Mutating a minibinder against the competence transcription factor

The target is the competence transcription factor (CTF) from Sporolactobacillus, or possibly one domain of it.

Target sequence: MKTEKNYIIRPETMALVPCELSDGGRGTLVIEESAQRYIKALPKAIVAQSCGYYGSTYSGRKKVAVEMGYKSMPPICVCGELGIVFLSSMTERSDTCAWLSFSHVRQWSDNEQKGSVAVMLSRGKHIELPMHARPFGGRVMRAMQYAHQLRERMTVYDDAESSKTNDEPKRFGFKENGTFYIVDSVREDE

Starting binder sequence: MAEELEKLLKELQSKADSEMIKLIVRYFFTILKDIKEKGDEDNEESKEELSQAIQIAKSLLKNM

Co-folded model of the target and the binder:
Amino acid sequence: MKTEKNYIIRPETMALVPCELSDGGRGTLVIEESAQRYIKALPKAIVAQSCGYYGSTYSGRKKVAVEMGYKSMPPICVCGELGIVFLSSMTERSDTCAWLSFSHVRQWSDNEQKGSVAVMLSRGKHIELPMHARPFGGRVMRAMQYAHQLRERMTVYDDAESSKTNDEPKRFGFKENGTFYIVDSVREDE
Amino acid sequence: MAEELEKLLKELQSKADSEMIKLIVRYFFTILKDIKEKGDEDNEESKEELSQAIQIAKSLLKNM
Repeated sequence: MKTEKNYIIRPETMALVPCELSDGGRGTLVIEESAQRYIKALPKAIVAQSCGYYGSTYSGRKKVAVEMGYKSMPPICVCGELGIVFLSSMTERSDTCAWLSFSHVRQWSDNEQKGSVAVMLSRGKHIELPMHARPFGGRVMRAMQYAHQLRERMTVYDDAESSKTNDEPKRFGFKENGTFYIVDSVREDE
Repeated sequence: MAEELEKLLKELQSKADSEMIKLIVRYFFTILKDIKEKGDEDNEESKEELSQAIQIAKSLLKNM
């Protein structure tokens, strides 16, 4: 299959995983809800290009997140109107840094034998990251708070809509020993 | 650090009126419990986790 050079993050985009392409160059495995794609651009470049497409800049989004208190490895709002917020697995300077869509993270737990975190995304897709579940969960909580704070800024002048309290159909839950999951509003967890 | 986080989480828990805040509070209580049970409080990695949790908890309280 062809390796594309350009990619714009969209609501179904779940993860940007750095990889080696078949020609030996570096690129990104893009994981979508229903497909996977190989892109001839690094994950951070895709995030930055996508910020530009939606009318912002990576540096501007990063500056705002740092000013809001997310000083190390801040989450990045790619598109506030679509609710697209990405979190990084480690420093953005690392060749192994992956980027994940906050809204698609469903469950995570330690793989103690490998010293890694197993992450379940939407549609039952899985990735594994070289970090532990506790710090990973912290990244998810930071992204959640960040996304909430941005939404509050956008709706402070628009009280006519019923968005003051979160009425989203999804909720986070967790079990003891570091297993965390996201459930729909329906009663299916147990 | 652990005592400070616990006090902040209890205050958040008593004031929480959104499911997001309740989830964050539950998560950090679980992390705090795990750190204490494993005796990790003096571990540098755990100290960083606690510091970040404290920052998040303080930010949530400020915006309430």

Every structure and outcome here reflects how a computer model sees the interface, and none was measured in a lab.

1. Changing the binder's L to F at position 23 and I to Q at position 24 gave a predicted gain over the starting design. Both sit in helix 2. L23 had rested on the target's M144 and F172, and the larger ring also reached M141, G173, F180 and I182. Q24 kept the old contact with M141, added M144 and hydrogen-bonded to the M141 backbone. Either fuller hydrophobic packing or the new bond could be responsible. This variant became the reference.

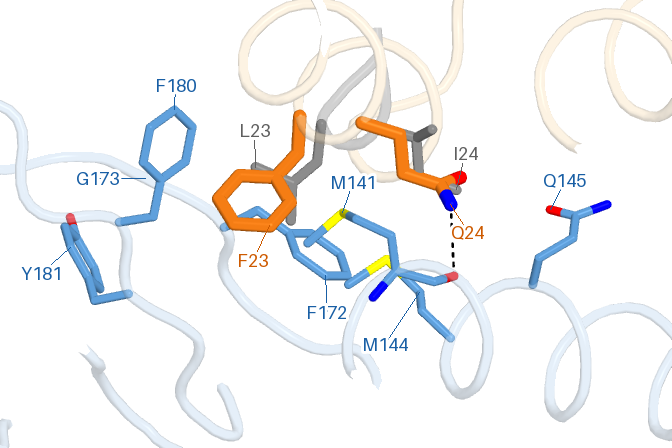
L to F at 23 and I to Q at 24 near the target's M141, M144, F172 and F180, with old side chains gray, new ones orange and target residues blue. Only one of the repeated predictions is pictured each time, with dashes for its possible hydrogen bonds; some don't hold up in repeat predictions, and the text doesn't count them.

2. Q to F at position 55, in helix 3, brought a predicted gain. Q55 had touched the target's G69 and hydrogen-bonded to its backbone, whereas F55 lay across M68, G69 and Y70. Covering this loop and its neighbor with a ring was apparently worth more than the bond. F55 was carried forward.

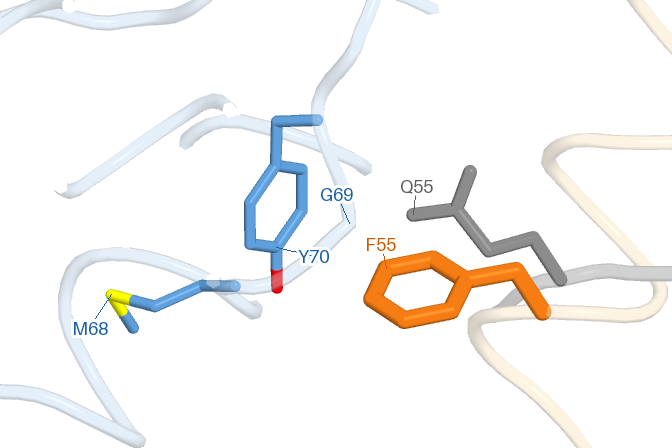
Q to F at 55 beside the target's M68, G69 and Y70.

3. S to N at position 59, a turn further along helix 3, left the prediction essentially unchanged. S59 had hydrogen-bonded to the target's Q145 and Q149, while N59 only grazed them and M68. Those bonds may therefore contribute little. The reference kept S59.

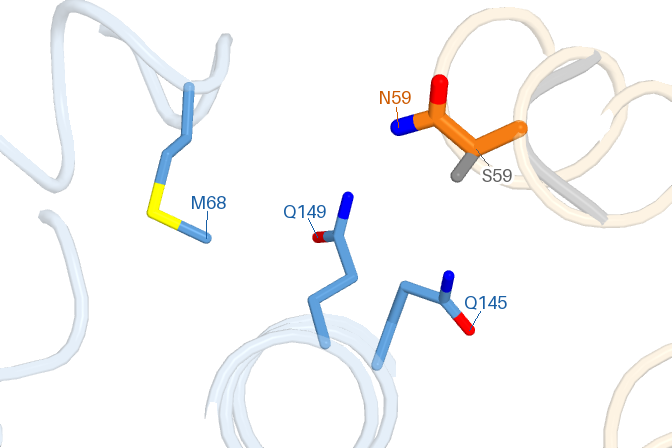
S to N at 59 with the target's M68, Q145 and Q149.

4. The next variant combined D to E at position 40, in the loop between helices 2 and 3, with Q to N at position 52, in helix 3. The result was a predicted gain. E40 formed a salt bridge with the target's R134, as D40 had, and N52 preserved both the packing and the hydrogen bond to the target's R142. With the same partners before and after, the contacts do not explain the improvement. Both mutations joined the reference.

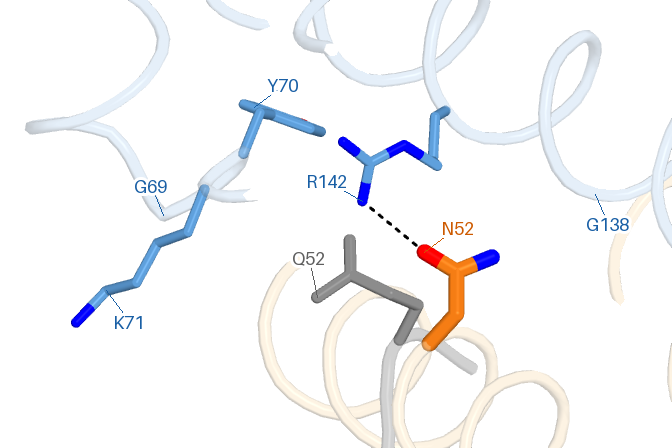
Q to N at 52 near the target's Y70, G138 and R142.

5. S to K at position 59 made no real predicted difference. The lysine exchanged serine's bonds to the target's Q145 and Q149 for one to the M68 backbone, and its long chain leaned on Y70 and Q149. Meanwhile the binder's L60 lost touch with Q145. The trade appeared roughly even, and S59 stayed.

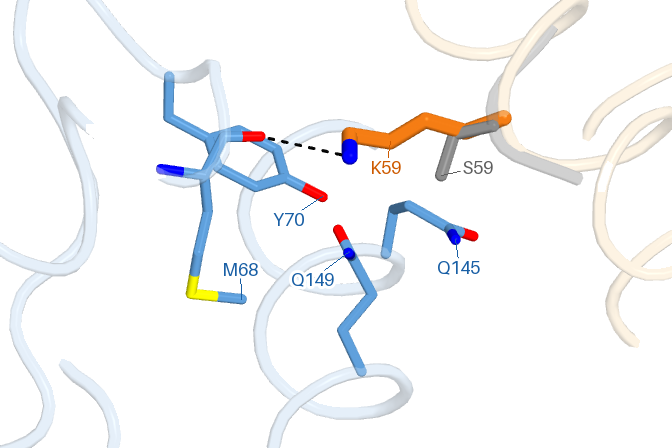
S to K at 59 among the target's M68, Y70, Q145 and Q149.

6. With E to V at position 19, in helix 2, and I to V at position 56, in helix 3, the prediction held level. V19 settled against the target's F172, which E19 had only brushed. The shorter V56 still met the target's R142 and Q145 but no longer reached M141. Packing added at one site may have offset packing removed at the other. Neither mutation was kept.

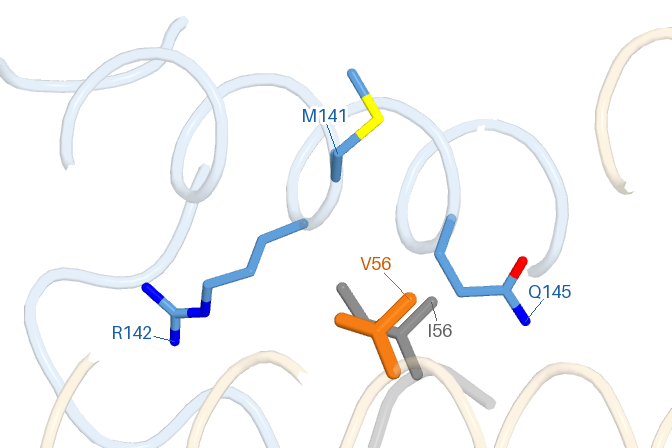
I to V at 56 against the target's M141, R142 and Q145.

7. Y to F at position 27, in helix 2, together with E to A at position 49, in helix 3, produced a large predicted loss. In the reference, Y27 lay against the target's W108, G137, M141 and F180 and hydrogen-bonded to the backbone of R134 and G138, while E49 formed a salt bridge with R134. The variant could not be placed reliably, so its contacts are unknown. Removing the hydroxyl and the charge together may have left this region poorly anchored. The reference stood.

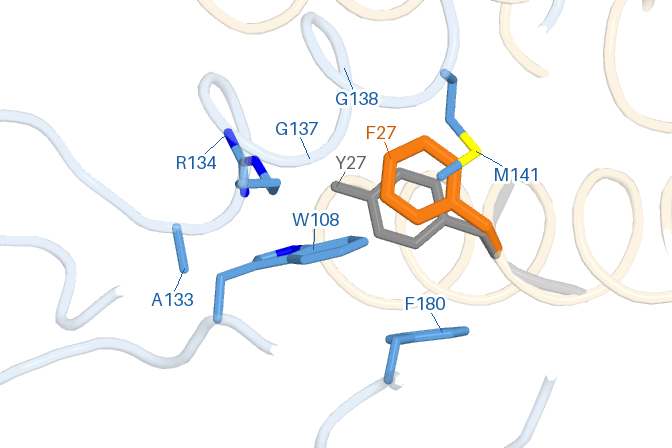
Y to F at 27 near the target's W108, R134, G138 and M141, with the variant overlaid on the earlier design's pose.

8. Two helix 3 mutations, S to Y at position 46 and N to R at position 63, led to a large predicted loss. R63 turned a hydrogen bond with the target's E152 into a salt bridge. Y46 pressed against the target's R134 without serine's hydrogen bond, and the binder's I35 and E40 both lost their hold on that arginine. A bulky ring may have crowded the site, although R63 cannot be cleared of blame. Both were dropped.

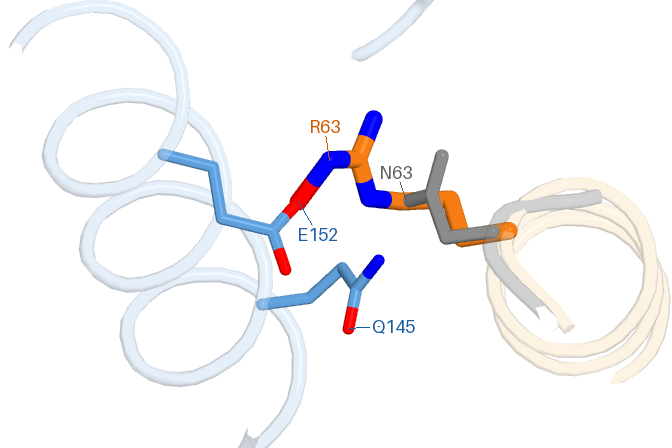
N to R at 63 with the target's Q145 and E152.

9. Pairing E to R at position 19 with S to H at position 46 resulted in a large predicted loss. R19 skimmed the target's D189 instead of F172. H46 still hydrogen-bonded to the target's R134, but I35 came away from that arginine and Y27 from the target's W108. As with tyrosine, size at 46 may have been the problem, though the charge reversal at 19 could also have mattered. The reference was retained.

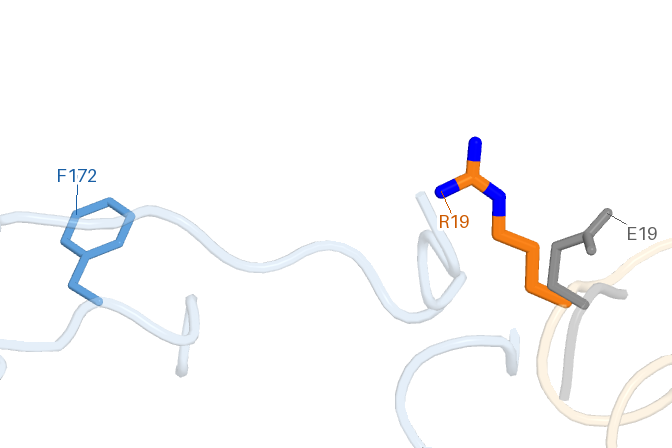
E to R at 19 near the target's F172.

10. For R to I at position 26, in helix 2, plus E to I at position 49, the predicted loss was large. I26 gave up arginine's contact with the target's F174. I49 still touched the target's R134 but could not pair with its charge, and the binder's Y27 lost its bonds to the R134 and G138 backbone. This suggested that nonpolar contact was a poor substitute for the acid, though position 26 may have shared the cost. Neither mutation was adopted.

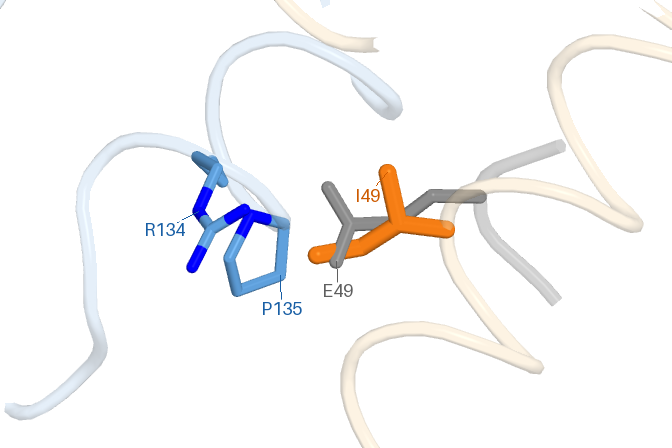
E to I at 49 beside the target's R134 and P135.

11. E to Y at position 19 and S to H at position 59 together caused a large predicted loss. Y19 rested on the target's P169 rather than grazing F172. H59 kept the hydrogen bonds to the target's Q145 and Q149 and added packing on both, while Y27 slipped off the target's W108. These contacts offer no clear reason for so steep a fall. The variant was set aside.

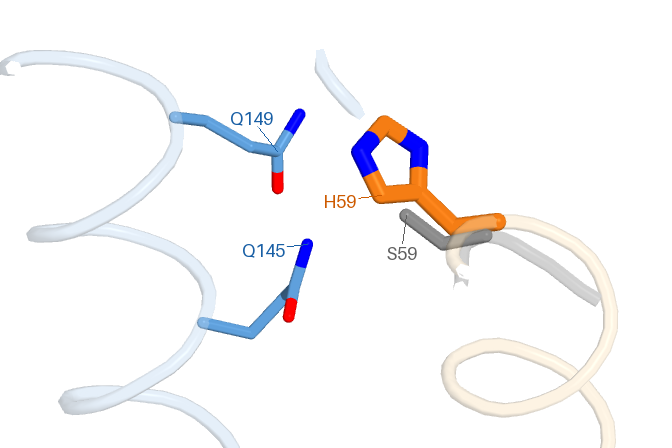
S to H at 59 with the target's Q145 and Q149.

12. On its own, E to A at position 49 gave a predicted loss, milder than when it accompanied F27. Alanine still touched the target's R134, but the salt bridge was gone and, as with isoleucine, so were the bonds from Y27 to the target's backbone. The glutamate thus seemed to supply charge pairing and to steady the surrounding contacts. E49 remained.

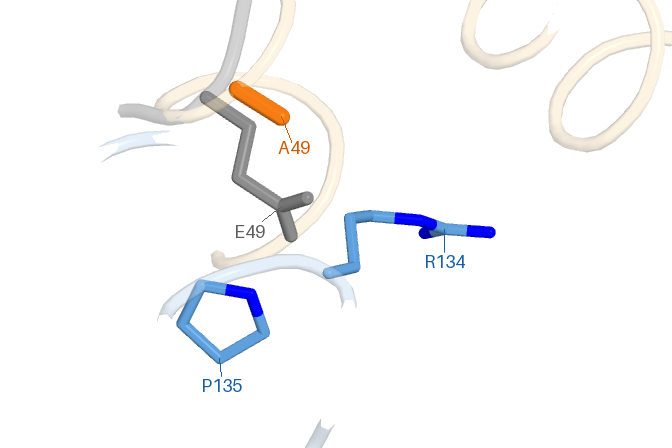
E to A at 49 next to the target's R134 and P135.

13. Y to F at position 27, combined with N to Q at position 63, yielded a predicted gain. F27 gave up the backbone hydrogen bonds and the target's F180, but stayed on W108, G137 and M141 and also packed against G138. Glycines leave room for a ring to lie close to a helix. Q63 bonded to the target's Q145 and H148 in place of E152. The credit cannot be divided, but with E49 and Q63 present the hydroxyl was evidently dispensable. This became the reference.

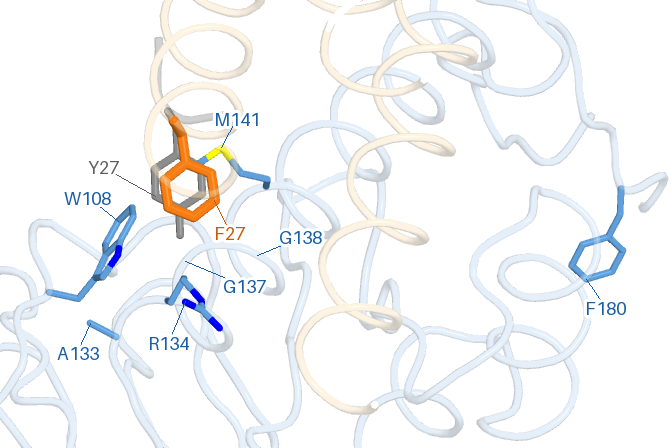
Y to F at 27 against the target's W108, G137, G138 and M141.

14. T to K at position 30, in helix 2, and N to T at position 43, in the following loop, had no appreciable predicted effect. K30 reached the target's F180 where threonine had lacked a stable partner, and neither residue at 43 engaged the target consistently. Elsewhere the binder's M20 and F23 picked up the target's F172, while D34 and I35 let go of R134, perhaps cancelling any benefit. The reference did not change.

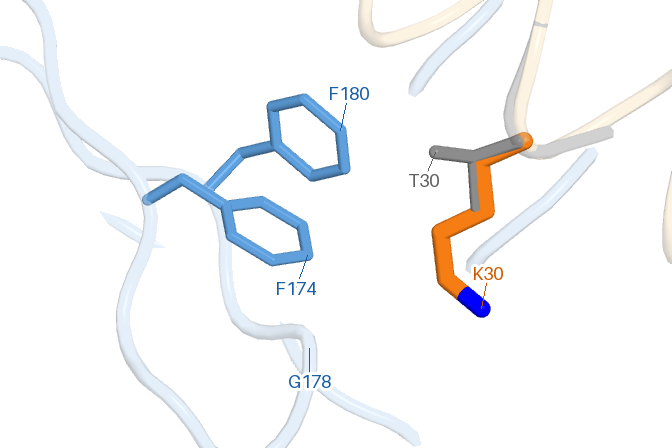
T to K at 30 near the target's F174, G178 and F180, with the old binder overlaid on the new pose.

15. Adding a hydroxyl, by F to Y at position 55, ended in a predicted loss. The ring still lay on the target's G69 and Y70 and now hydrogen-bonded to the M68 backbone, but the binder's F27 lost the target's W108, and E49 lost P135. The new bond may not have repaid the cost of taking a polar group out of water or shifting the binder. F55 was kept.

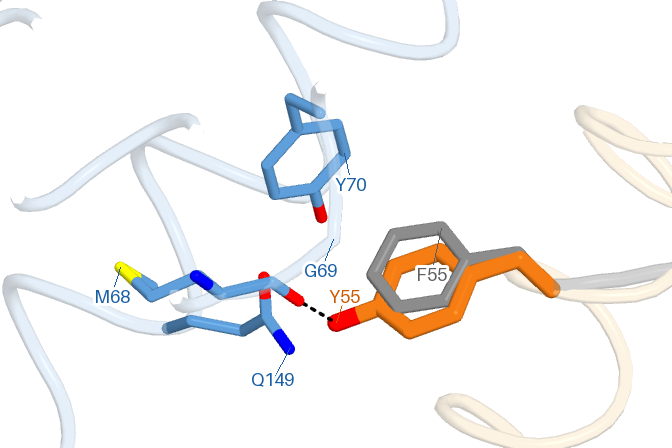
F to Y at 55 near the target's M68, G69 and Y70, with the old binder overlaid on the new pose.

The best design overall was variant 13, which carried F23, Q24, F27, E40, N52, F55 and Q63. It showed a large predicted gain over the start and a confidently modelled interface.

Final binder sequence: MAEELEKLLKELQSKADSEMIKFQVRFFFTILKDIKEKGEEDNEESKEELSNAIFIAKSLLKQM

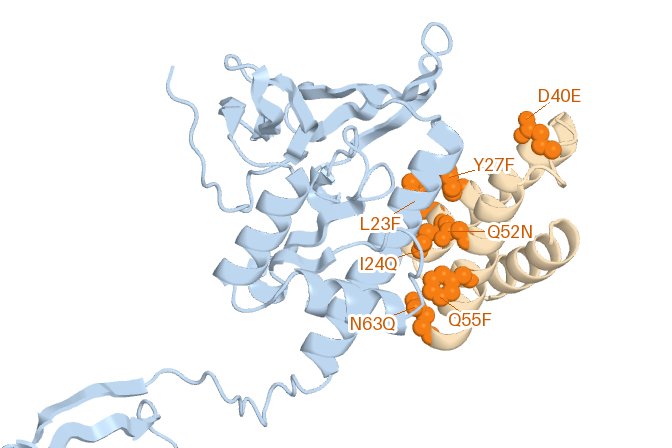
The final complex, with the target pale blue, the binder pale orange and side chains that differ from the start shown as orange spheres.

Against this target, the predictions favored a mostly hydrophobic helix 2. F23 and F27 covered the target's W108 and M141, supported by M20 and F28, while Q24 added a bond to the M141 backbone. In helix 3, phenylalanine at 55 suited the target's G69 and Y70 better than glutamine or tyrosine. Beside it, the best design had the polar N52 facing the target's R142 and Q63 facing Q145 and H148, with I56 and L60 supplying packing.

Around the target's R134, the predictions favored acids at binder positions 34, 40 and 49, nonpolar support from I31 and I35, and a small serine at 46. The evidence was clearest for E49, since every variant lacking it fared worse. Rings at 46 and arginine or tyrosine at 19 also looked best avoided, though they were tested only in pairs. Position 59 tolerated serine, asparagine or lysine, while histidine appeared only in a losing pair. An added hydrogen bond or salt bridge did not ensure a predicted gain, particularly when contacts with the target's R134 or W108 were lost alongside it.